# Fitting a nanobody to a strand edge of thioredoxin

An exposed β-strand edge poses a double chemical problem. Its backbone needs hydrogen-bond partners at the proper distance and angle, while the neighbouring side chains, some oily and some polar, must be accommodated without disturbing that geometry. The site on this thioredoxin from Actinomycetota combined such an edge with flanking helices and loops.

Target sequence: MDVKTEDFQRAVIERSHELPVVVDFWAAWCAPCRMLGPALEGEAAKREGLLELVKLDVDAEPEIAARYGIQSIPTVVAFRDGEPLTGFIGARPPRAVGEFFDEHVVEQARGVGPAAAVDSDATVMEVSL

Starting nanobody: QVQLVESGGGLVQPGGSLRLSCAASGFTVRDNDMYWVRQAPGKGPEWLSHMKAGSGDTKYTDSVKGRFTISRDNAKNTLYLQMNSLKPDDTAVYYCVALIRGELLYFYWGQGTQVTVSS

Predicted starting complex, target first:
């Protein structure tokens, strides 16, 4: 589903209070983006009800891409509680996408992942570096 | 360790001014995208301003444009938000946010500082 600026607040920010929303920042001219898309869709389908996947075309919505520091594509950013949580840059095979969803999106959103302490930002920082 | 510590919040009358500070450690403010975000009671986060890594180019949301100014002091590794012409609607917790790029992307948030604009 392509998200426009007018829908971003509802479809991503507000929706992310119910479950994580994963945003695929892409463009039609980006061949690696077209390879990543199916991997994201397939792995998201396996996790139906645990996250949602949406797409944002950076040519159509440059202001939103700039807001979140998108400097290259494909870039994937997961949102929860109206905030960007984490993400990755570049195309990845389905297995790596699935691991990212499980370790950094589903577990982070629940606050009960391996290092995601329920009440500590320190746990999320360990995921970054 | 990455840390962001906001300060400078408080109670101020409408029309007043405040300067928020965000002291950063564990990374270089100049080299990372930095943001000010606020959250009013019962509302979602509002991304107010962005300072681009390196260049320092700035952007603002319409609600604060012309009243708020984001800046940084690279020698002190500190981000600032100068807030002028404050209104009751500016009452919120204000957060400093950094986007750090490594193996993954990570958005670090400070603890926030309360700003209350009231007569």
């Amino acid at each position: 589903m392509d998200v426009k600026t007018e829908d971003f607040q509802r479809a991503v920010i507000e929706r992310s209070h119910e479950l994580p929303v994963v945003v695929d920042f892409w463009a039609a001219w980006c061949a690696p983006c077209r390879m990543l898309g199916p991997a994201l869709e397939g792995e998201a389908a396996k996790r139906e009800g645990l996250l949602e996947l949406v797409k944002l075309d950076v040519d159509a919505e440059p202001e939103i891409a700039a807001r979140y520091g998108i400097q290259s594509i494909p870039t994937v950013v997961a949102f929860r509680d109206g905030e960007p949580l984490t993400g990755f840059i570049g195309a990845r095979p389905p297995r790596a996408v699935g691991e990212f969803f499980d370790e950094h999106v589903v577990e982070q959103a629940r606050g009960v992942g391996p290092a995601a302490a329920v009440d500590s930002d320190a746990t999320v920082m360990e995921v970054s570096l | 360790q990455v840390q962001l510590v906001e300060s400078g919040g408080g109670l101020v009358q409408p029309g007043g001014s405040l300067r928020l500070s965000c002291a950063a450690s564990g990374f270089t403010v100049r080299d990372n995208d930095m943001y000010w975000v606020r959250q009013a009671p019962g509302k979602g986060p509002e991304w107010l301003s962005h300072m681009k890594a390196g260049s320092g180019d700035t952007k603002y949301t319409d609600s604060v444009k012309g009243r708020f100014t984001i800046s940084r002091d690279n020698a002190k590794n500190t981000l600032y938000l100068q807030m002028n012409s404050l209104k009751p609607d500016d009452t919120a917790v204000y957060y400093c946010v950094a986007l750090i790029r490594g193996e993954l992307l990570y958005f670090y948030w400070g603890q926030g500082t309360q700003v209350t604009v009231s007569s």

Nothing was measured at the bench, so all structures and outcomes here are computed predictions. A script chose the changes, and each step was compared with the parent sequence, meaning the best design up to that point. Residues are numbered sequentially along each chain, without an antibody numbering scheme.

## Step 1: Asparagine in place of Leu104

Asparagine in place of Leu104, in the binder's CDR3 loop, was predicted to be harmful. The leucine had rested against the target's Phe100, His104 and Val127. The variant could not be placed reliably, so a loss of nonpolar packing in this setting is only an inference.

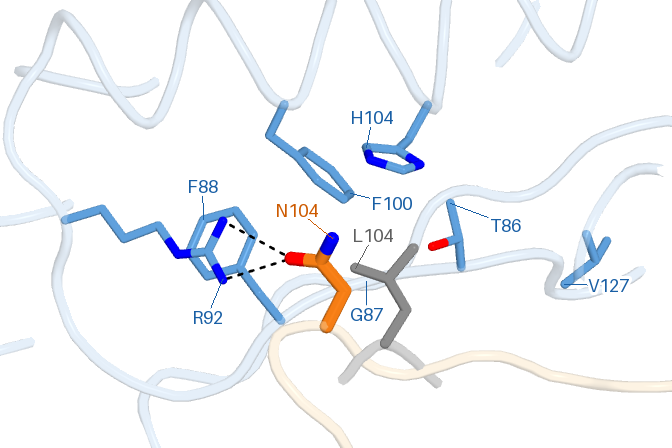
Asparagine (orange) in place of binder Leu104 (gray), with target residues including Phe100, His104 and Val127 in blue. Throughout, dashed lines are the polar contacts of just the one model drawn; some don't hold up in repeat predictions, and the text doesn't count them.

## Step 2: Asparagine in place of Tyr35, phenylalanine in place of Ile100

With asparagine in place of Tyr35 in CDR1 and phenylalanine in place of Ile100 in CDR3, the design ranked lower. The tyrosine had lain against target Arg67 and hydrogen-bonded to the backbone of Arg67 and Gly69, whereas Ile100 had no consistent partner. Asparagine may have been too short to reach, but the new arrangement was uncertain and either change could have been responsible.

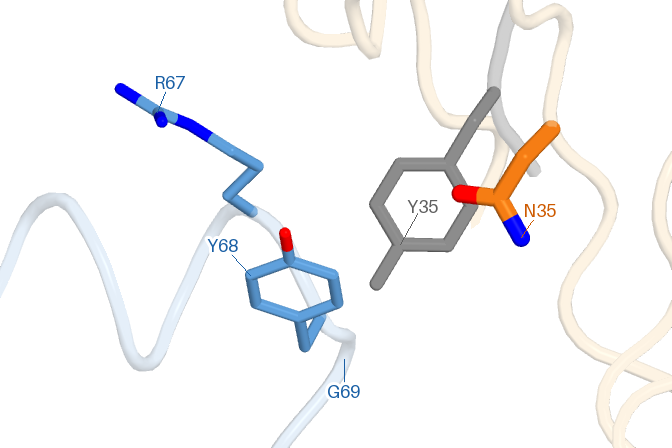
Asparagine in place of binder Tyr35, with target Arg67, Tyr68 and Gly69.

## Step 3: Glutamate in place of His50, serine in place of Arg101

Glutamate in place of His50 in CDR2, together with serine in place of Arg101 in CDR3, reduced predicted binding. His50 had only grazed target Ala66, but Arg101 had hydrogen-bonded to the backbone of target Gly69 and leaned on Gln71. No dependable complex emerged. Serine's short reach is one plausible cause, and a new charge near the interface is another.

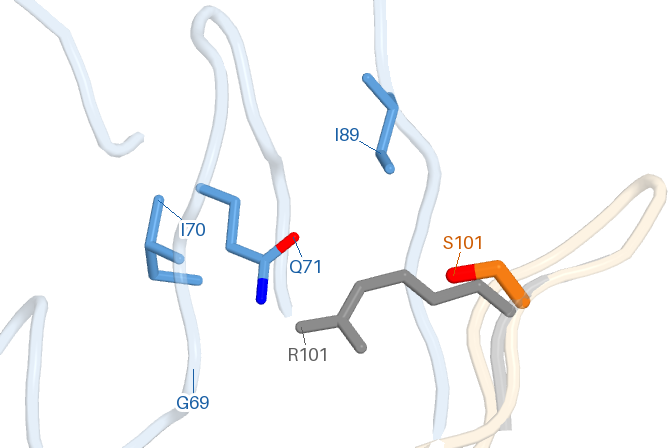
Serine in place of binder Arg101, with target Gly69, Ile70, Gln71 and Ile89.

## Step 4: Asparagine in place of Tyr35, methionine in place of Glu103, arginine in place of Leu105

Asparagine in place of Tyr35, methionine in place of Glu103 and arginine in place of Leu105 were jointly predicted to be damaging. In CDR3, the backbone of Glu103 had hydrogen-bonded to target Arg92, and that of Leu105 to Thr86 and Gly87. The leucine also covered target Gly87 and Ile89, a nonpolar patch that would probably suit arginine poorly. With Tyr35 also gone and the geometry unresolved, the cost could not be apportioned.

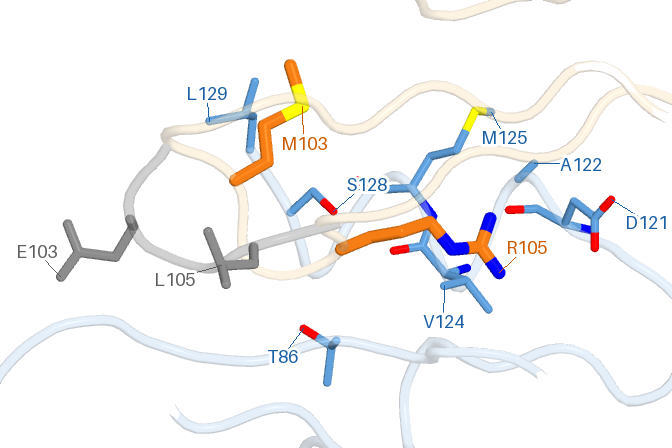
Arginine in place of binder Leu105 and methionine in place of Glu103, overlaid on the parent pose with target residues including Thr86, Val124 and Met125.

## Step 5: Methionine in place of Phe107

Methionine in place of Phe107 in CDR3 was far inferior by the score. The phenyl ring had sat on target Pro84, and aromatic faces pack well against proline rings. Although the variant had no trustworthy placement, this single change suggested that a flexible hydrophobic chain could not stand in for a flat ring.

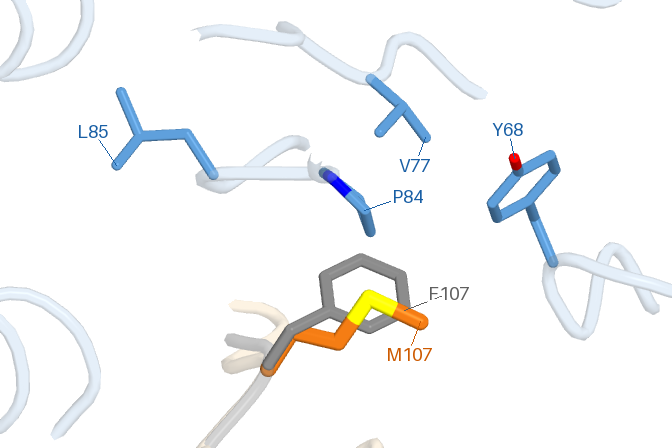
Methionine in place of binder Phe107, overlaid on the parent pose with target Tyr68, Val77, Pro84 and Leu85.

## Step 6: Glutamine in place of Tyr35, threonine in place of Lys59, alanine in place of Arg101

A design with glutamine in place of Tyr35, threonine in place of Lys59 and alanine in place of Arg101 ranked lower. Lys59, in CDR2, had merely brushed target Ala66, while Tyr35 and Arg101 had both hydrogen-bonded to the backbone of target Gly69. Removing both may have loosened the hold on that loop, though the modelled complex was too uncertain to show it.

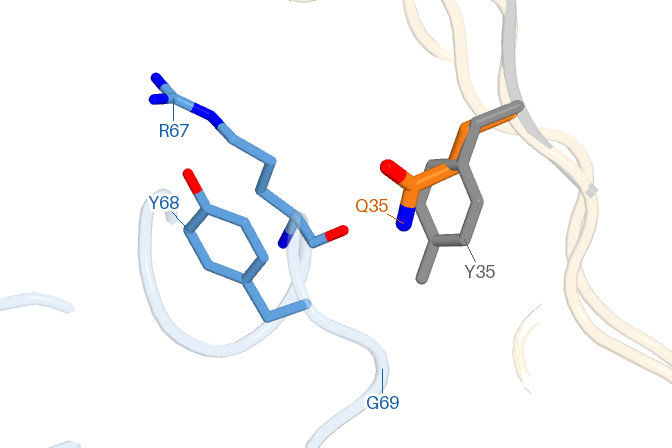
Glutamine in place of binder Tyr35, overlaid on the parent pose with target Arg67, Tyr68 and Gly69.

## Step 7: Serine in place of Arg30, asparagine in place of Asp33, phenylalanine in place of Tyr106

Serine in place of Arg30, asparagine in place of Asp33 and phenylalanine in place of Tyr106 improved predicted binding, and all three entered the parent sequence. In CDR1, position 30 had no lasting contact before or after. Asp33 had skimmed target Gly69 and Gln71, whereas Asn33 hydrogen-bonded to the Gly69 backbone, perhaps because an amide can donate a hydrogen bond and a carboxylate cannot. In CDR3, Tyr106 had lain on target Val124 and Met125, while Phe106 met Thr86.

The binder also shifted. Its Tyr35 gained packing and a backbone hydrogen bond with target Tyr68, its framework Pro45 reached target Glu83, and its Arg101 lost the bond to Gly69. No single change could be credited.

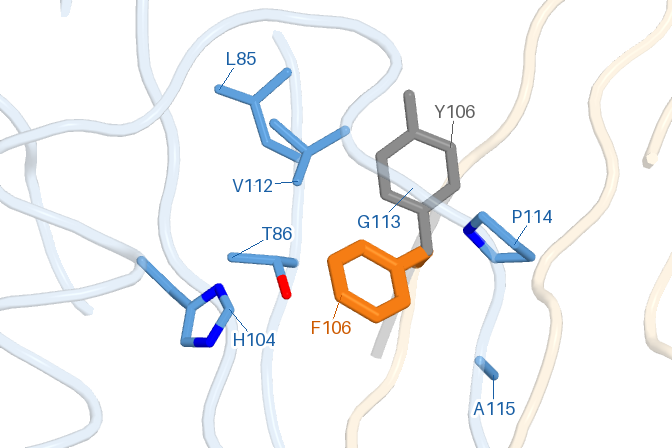
Phenylalanine in place of binder Tyr106, with the old binder overlaid on the new pose near target Leu85, Thr86 and Pro114.

## Step 8: Glycine in place of Tyr35, isoleucine in place of Leu105

Glycine in place of Tyr35 with isoleucine in place of Leu105 was predicted to be severely damaging. Tyr35 had engaged target Tyr68, and Leu105 had paired with the target strand while covering Gly87, Phe88 and Ile89. Deleting an entire aromatic side chain seems the likelier cause, but the changes were not separated and no reliable structure resulted.

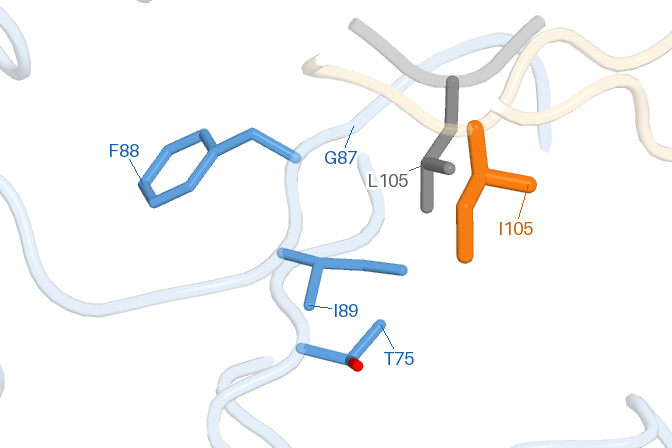
Isoleucine in place of binder Leu105, overlaid on the parent pose with target Thr75, Gly87, Phe88 and Ile89.

## Step 9: Asparagine in place of Leu104

On this parent sequence, asparagine in place of Leu104 ranked far lower. The leucine had contacted target Phe100 and His104. A small amide is costly to remove from water unless it finds partners, which may explain the result, although its position could not be established.

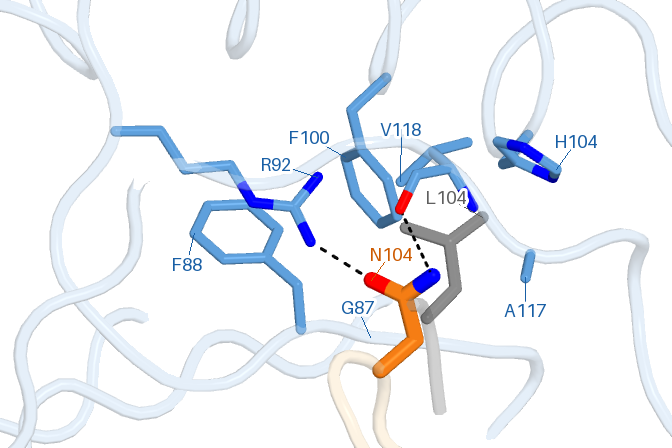
Asparagine in place of binder Leu104, with target residues including Arg92, Phe100 and His104.

## Step 10: Glutamate in place of Lys52

Glutamate in place of Lys52 in CDR2 was predicted to be advantageous and was carried forward. The lysine had rested on target Gln71 and hydrogen-bonded to the backbone of Leu129. Glutamate gave up that bond but kept the packing and hydrogen-bonded to Gln71 itself, while binder Pro45 lost touch with target Glu83. A carboxylate readily accepts a hydrogen bond from glutamine, which plausibly accounted for the gain.

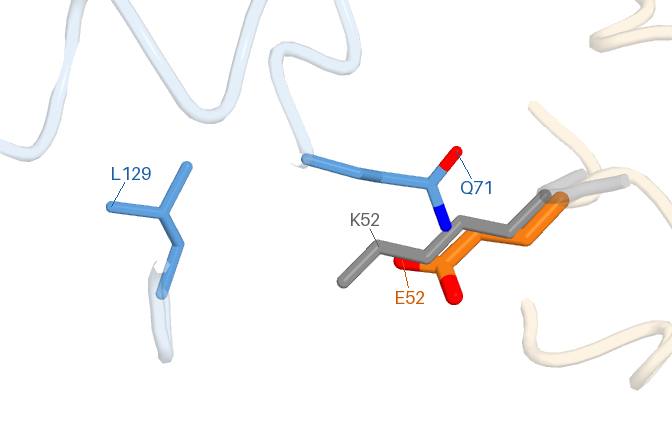
Glutamate in place of binder Lys52, with target Gln71 and Leu129.

## Step 11: Asparagine in place of Leu104

With Glu52 now in the binder, asparagine in place of Leu104 sharply reduced predicted binding. Leucine had still been lying against target Phe100 and His104, and the variant found no convincing placement. The change in CDR2 apparently did nothing to help an amide replace that packing.

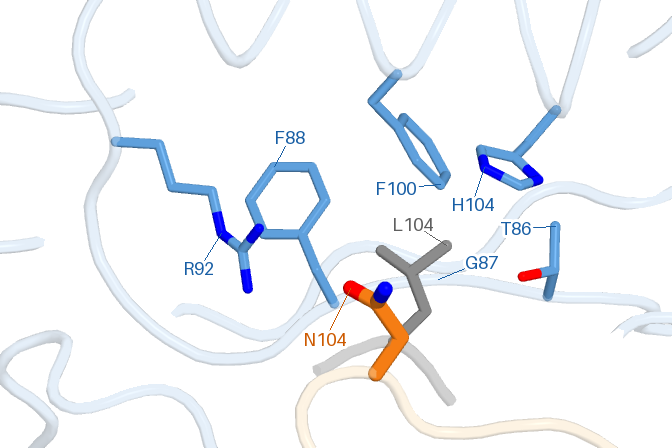
Asparagine in place of binder Leu104, overlaid on the parent pose near target Phe88, Arg92, Phe100 and His104.

## Step 12: Glutamine in place of Glu103, isoleucine in place of Phe107

Combining glutamine in place of Glu103 with isoleucine in place of Phe107 was predicted to be very harmful. Glu103 had bonded to target Arg92 through its backbone, which glutamine could in principle also do. Phe107 had covered target Pro84 and Leu85 and made a main-chain hydrogen bond with Leu85. Suspicion therefore fell on the missing ring, without a dependable structure to confirm it.

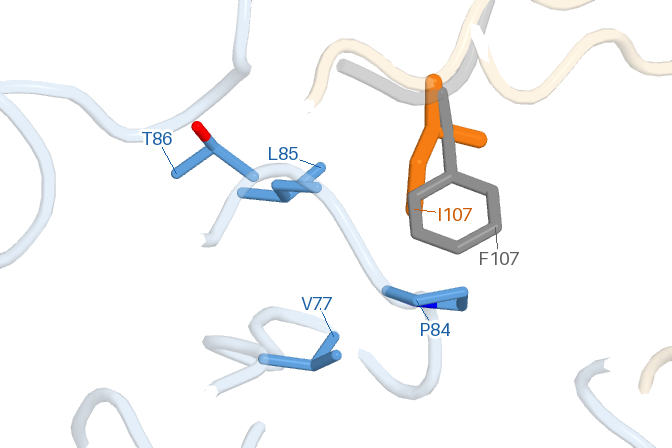
Isoleucine in place of binder Phe107, overlaid on the parent pose with target Val77, Pro84, Leu85 and Thr86.

## Step 13: Leucine in place of Phe107, arginine in place of Tyr108

Leucine in place of Phe107 and arginine in place of Tyr108 left the design far inferior by the score. Tyr108, in CDR3, had made only glancing contact with target Ala115, whereas Phe107 had been seated on Pro84 and Leu85. The variant's position was unresolved. The result fitted a need for the ring at 107, though the added charge may have contributed.

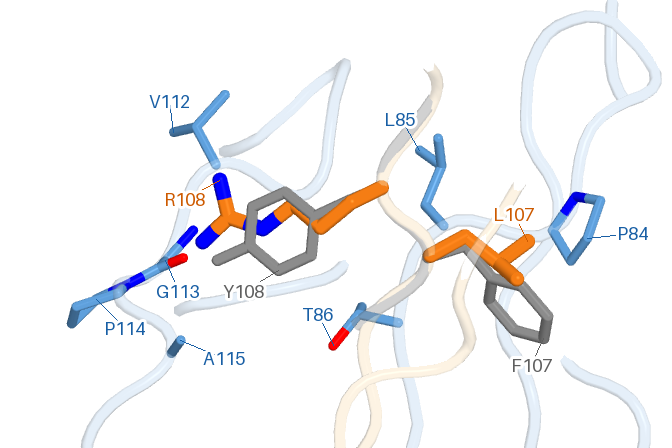
Leucine in place of binder Phe107 and arginine in place of Tyr108, overlaid on the parent pose near target Pro84, Leu85, Pro114 and Ala115.

## Step 14: Threonine in place of Phe106

Threonine in place of Phe106 ranked lower. Where phenylalanine had packed against target Thr86, threonine scarcely reached Leu85 and Thr86. The binder moved, and its Phe107 lost its packing on target Leu85, suggesting that the larger residue at 106 had helped to seat its neighbour.

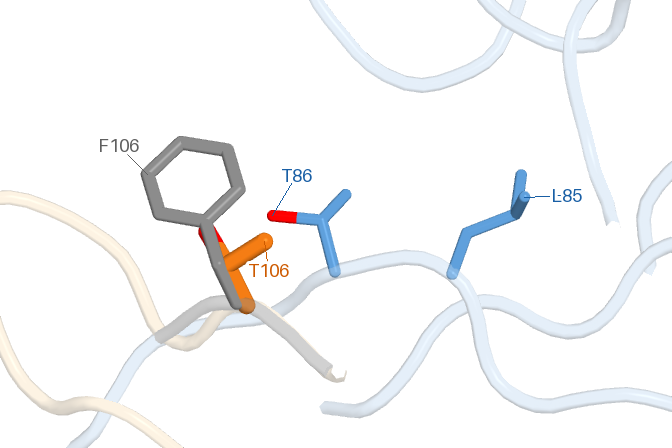
Threonine in place of binder Phe106, with the old binder overlaid on the new pose beside target Leu85 and Thr86.

## Step 15: Asparagine in place of Leu104, isoleucine in place of Leu105

Asparagine in place of Leu104 together with isoleucine in place of Leu105 was predicted to be helpful, and both were kept. Asn104 retained leucine's contact with target Phe100 and formed hydrogen bonds to Arg92 and His104. Ile105 preserved the backbone bonds to target Thr86 and Gly87 and the packing on Gly87 and Ile89, but no longer lay against Phe88.

Asparagine alone had ranked far lower on this same parent sequence in step 11, so its effect depended on the isoleucine. A β-branched residue favors an extended backbone and may have held the amide toward its partners. The contacts do not establish that mechanism, and isoleucine was never tried alone.

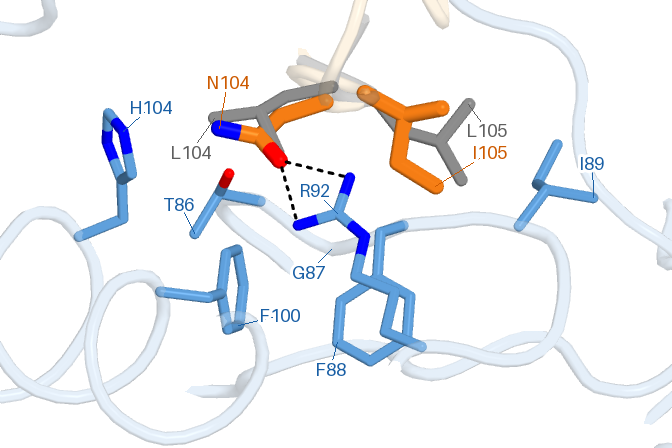
Asparagine in place of binder Leu104 and isoleucine in place of Leu105, near target Gly87, Ile89, Arg92, Phe100 and His104.

## Step 16: Leucine in place of Phe106, methionine in place of Phe107

With leucine in place of Phe106 and methionine in place of Phe107, predicted binding was greatly reduced. Phe106 had rested on target Thr86 and Pro114, and Phe107 on Pro84 and Leu85. The variant could not be positioned with confidence, but since both replacements were hydrophobic, ring shape and size probably mattered.

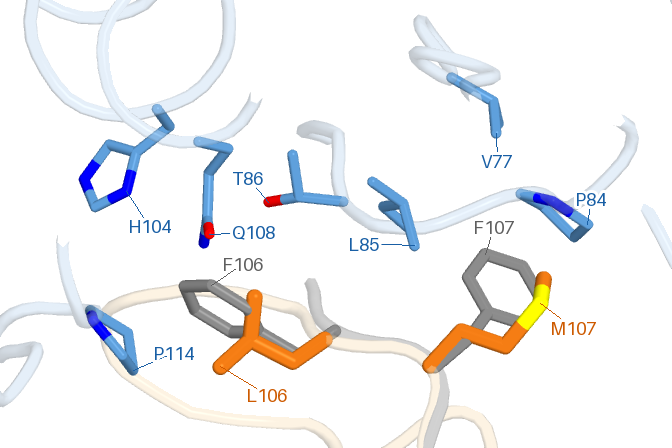
Leucine in place of binder Phe106 and methionine in place of Phe107, overlaid on the parent pose near target Pro84, Leu85, Thr86 and Pro114.

## The resulting design

The best design came from step 15 and ranked far higher than the starting nanobody. It carried Ser30, Asn33, Glu52, Asn104, Ile105 and Phe106, and its interface was predicted with moderate confidence.

Final sequence: QVQLVESGGGLVQPGGSLRLSCAASGFTVSDNNMYWVRQAPGKGPEWLSHMEAGSGDTKYTDSVKGRFTISRDNAKNTLYLQMNSLKPDDTAVYYCVALIRGENIFFYWGQGTQVTVSS

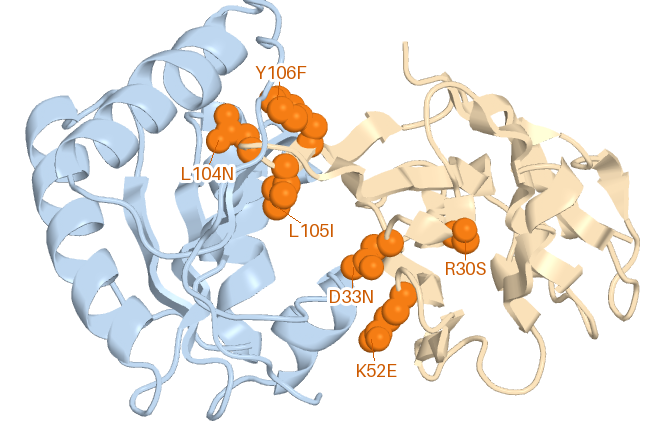
The whole final complex, with the target pale blue, the binder pale orange and the side chains that differ from the start as orange spheres.

## What this target wants from a binder

The predictions favored a CDR3 running along the target strand, with binder positions 105 and 107 pairing backbone to backbone with target Gly87 and Leu85. They favored phenylalanine at 107 over target Pro84, phenylalanine at 106 against Thr86, and an aliphatic residue at 105 beside Ile89. Asparagine at 104, bridging target Arg92 and His104, was favored only alongside Ile105. Otherwise leucine did better there.

Around target Tyr68, Gly69 and Gln71, the preferred binder had tyrosine at 35, asparagine at 33 and glutamate at 52. In the final model, Asn33 supplied the hydrogen bond to Gln71, while Glu52 only packed there. Binder Arg101 rested on target Ile89, and the backbone of Glu103 bonded to Arg92. The framework's Trp47 covered target Arg67, Tyr68 and Pro84, and Trp109 met Glu83, though neither tryptophan was varied.

The predictions argued most clearly against giving up the ring at 107, shrinking 106 to threonine, or introducing Asn104 alone. Smaller residues in place of Tyr35 or Arg101, and arginine at 105, also appeared only in lower-ranking designs, although always in company with other changes.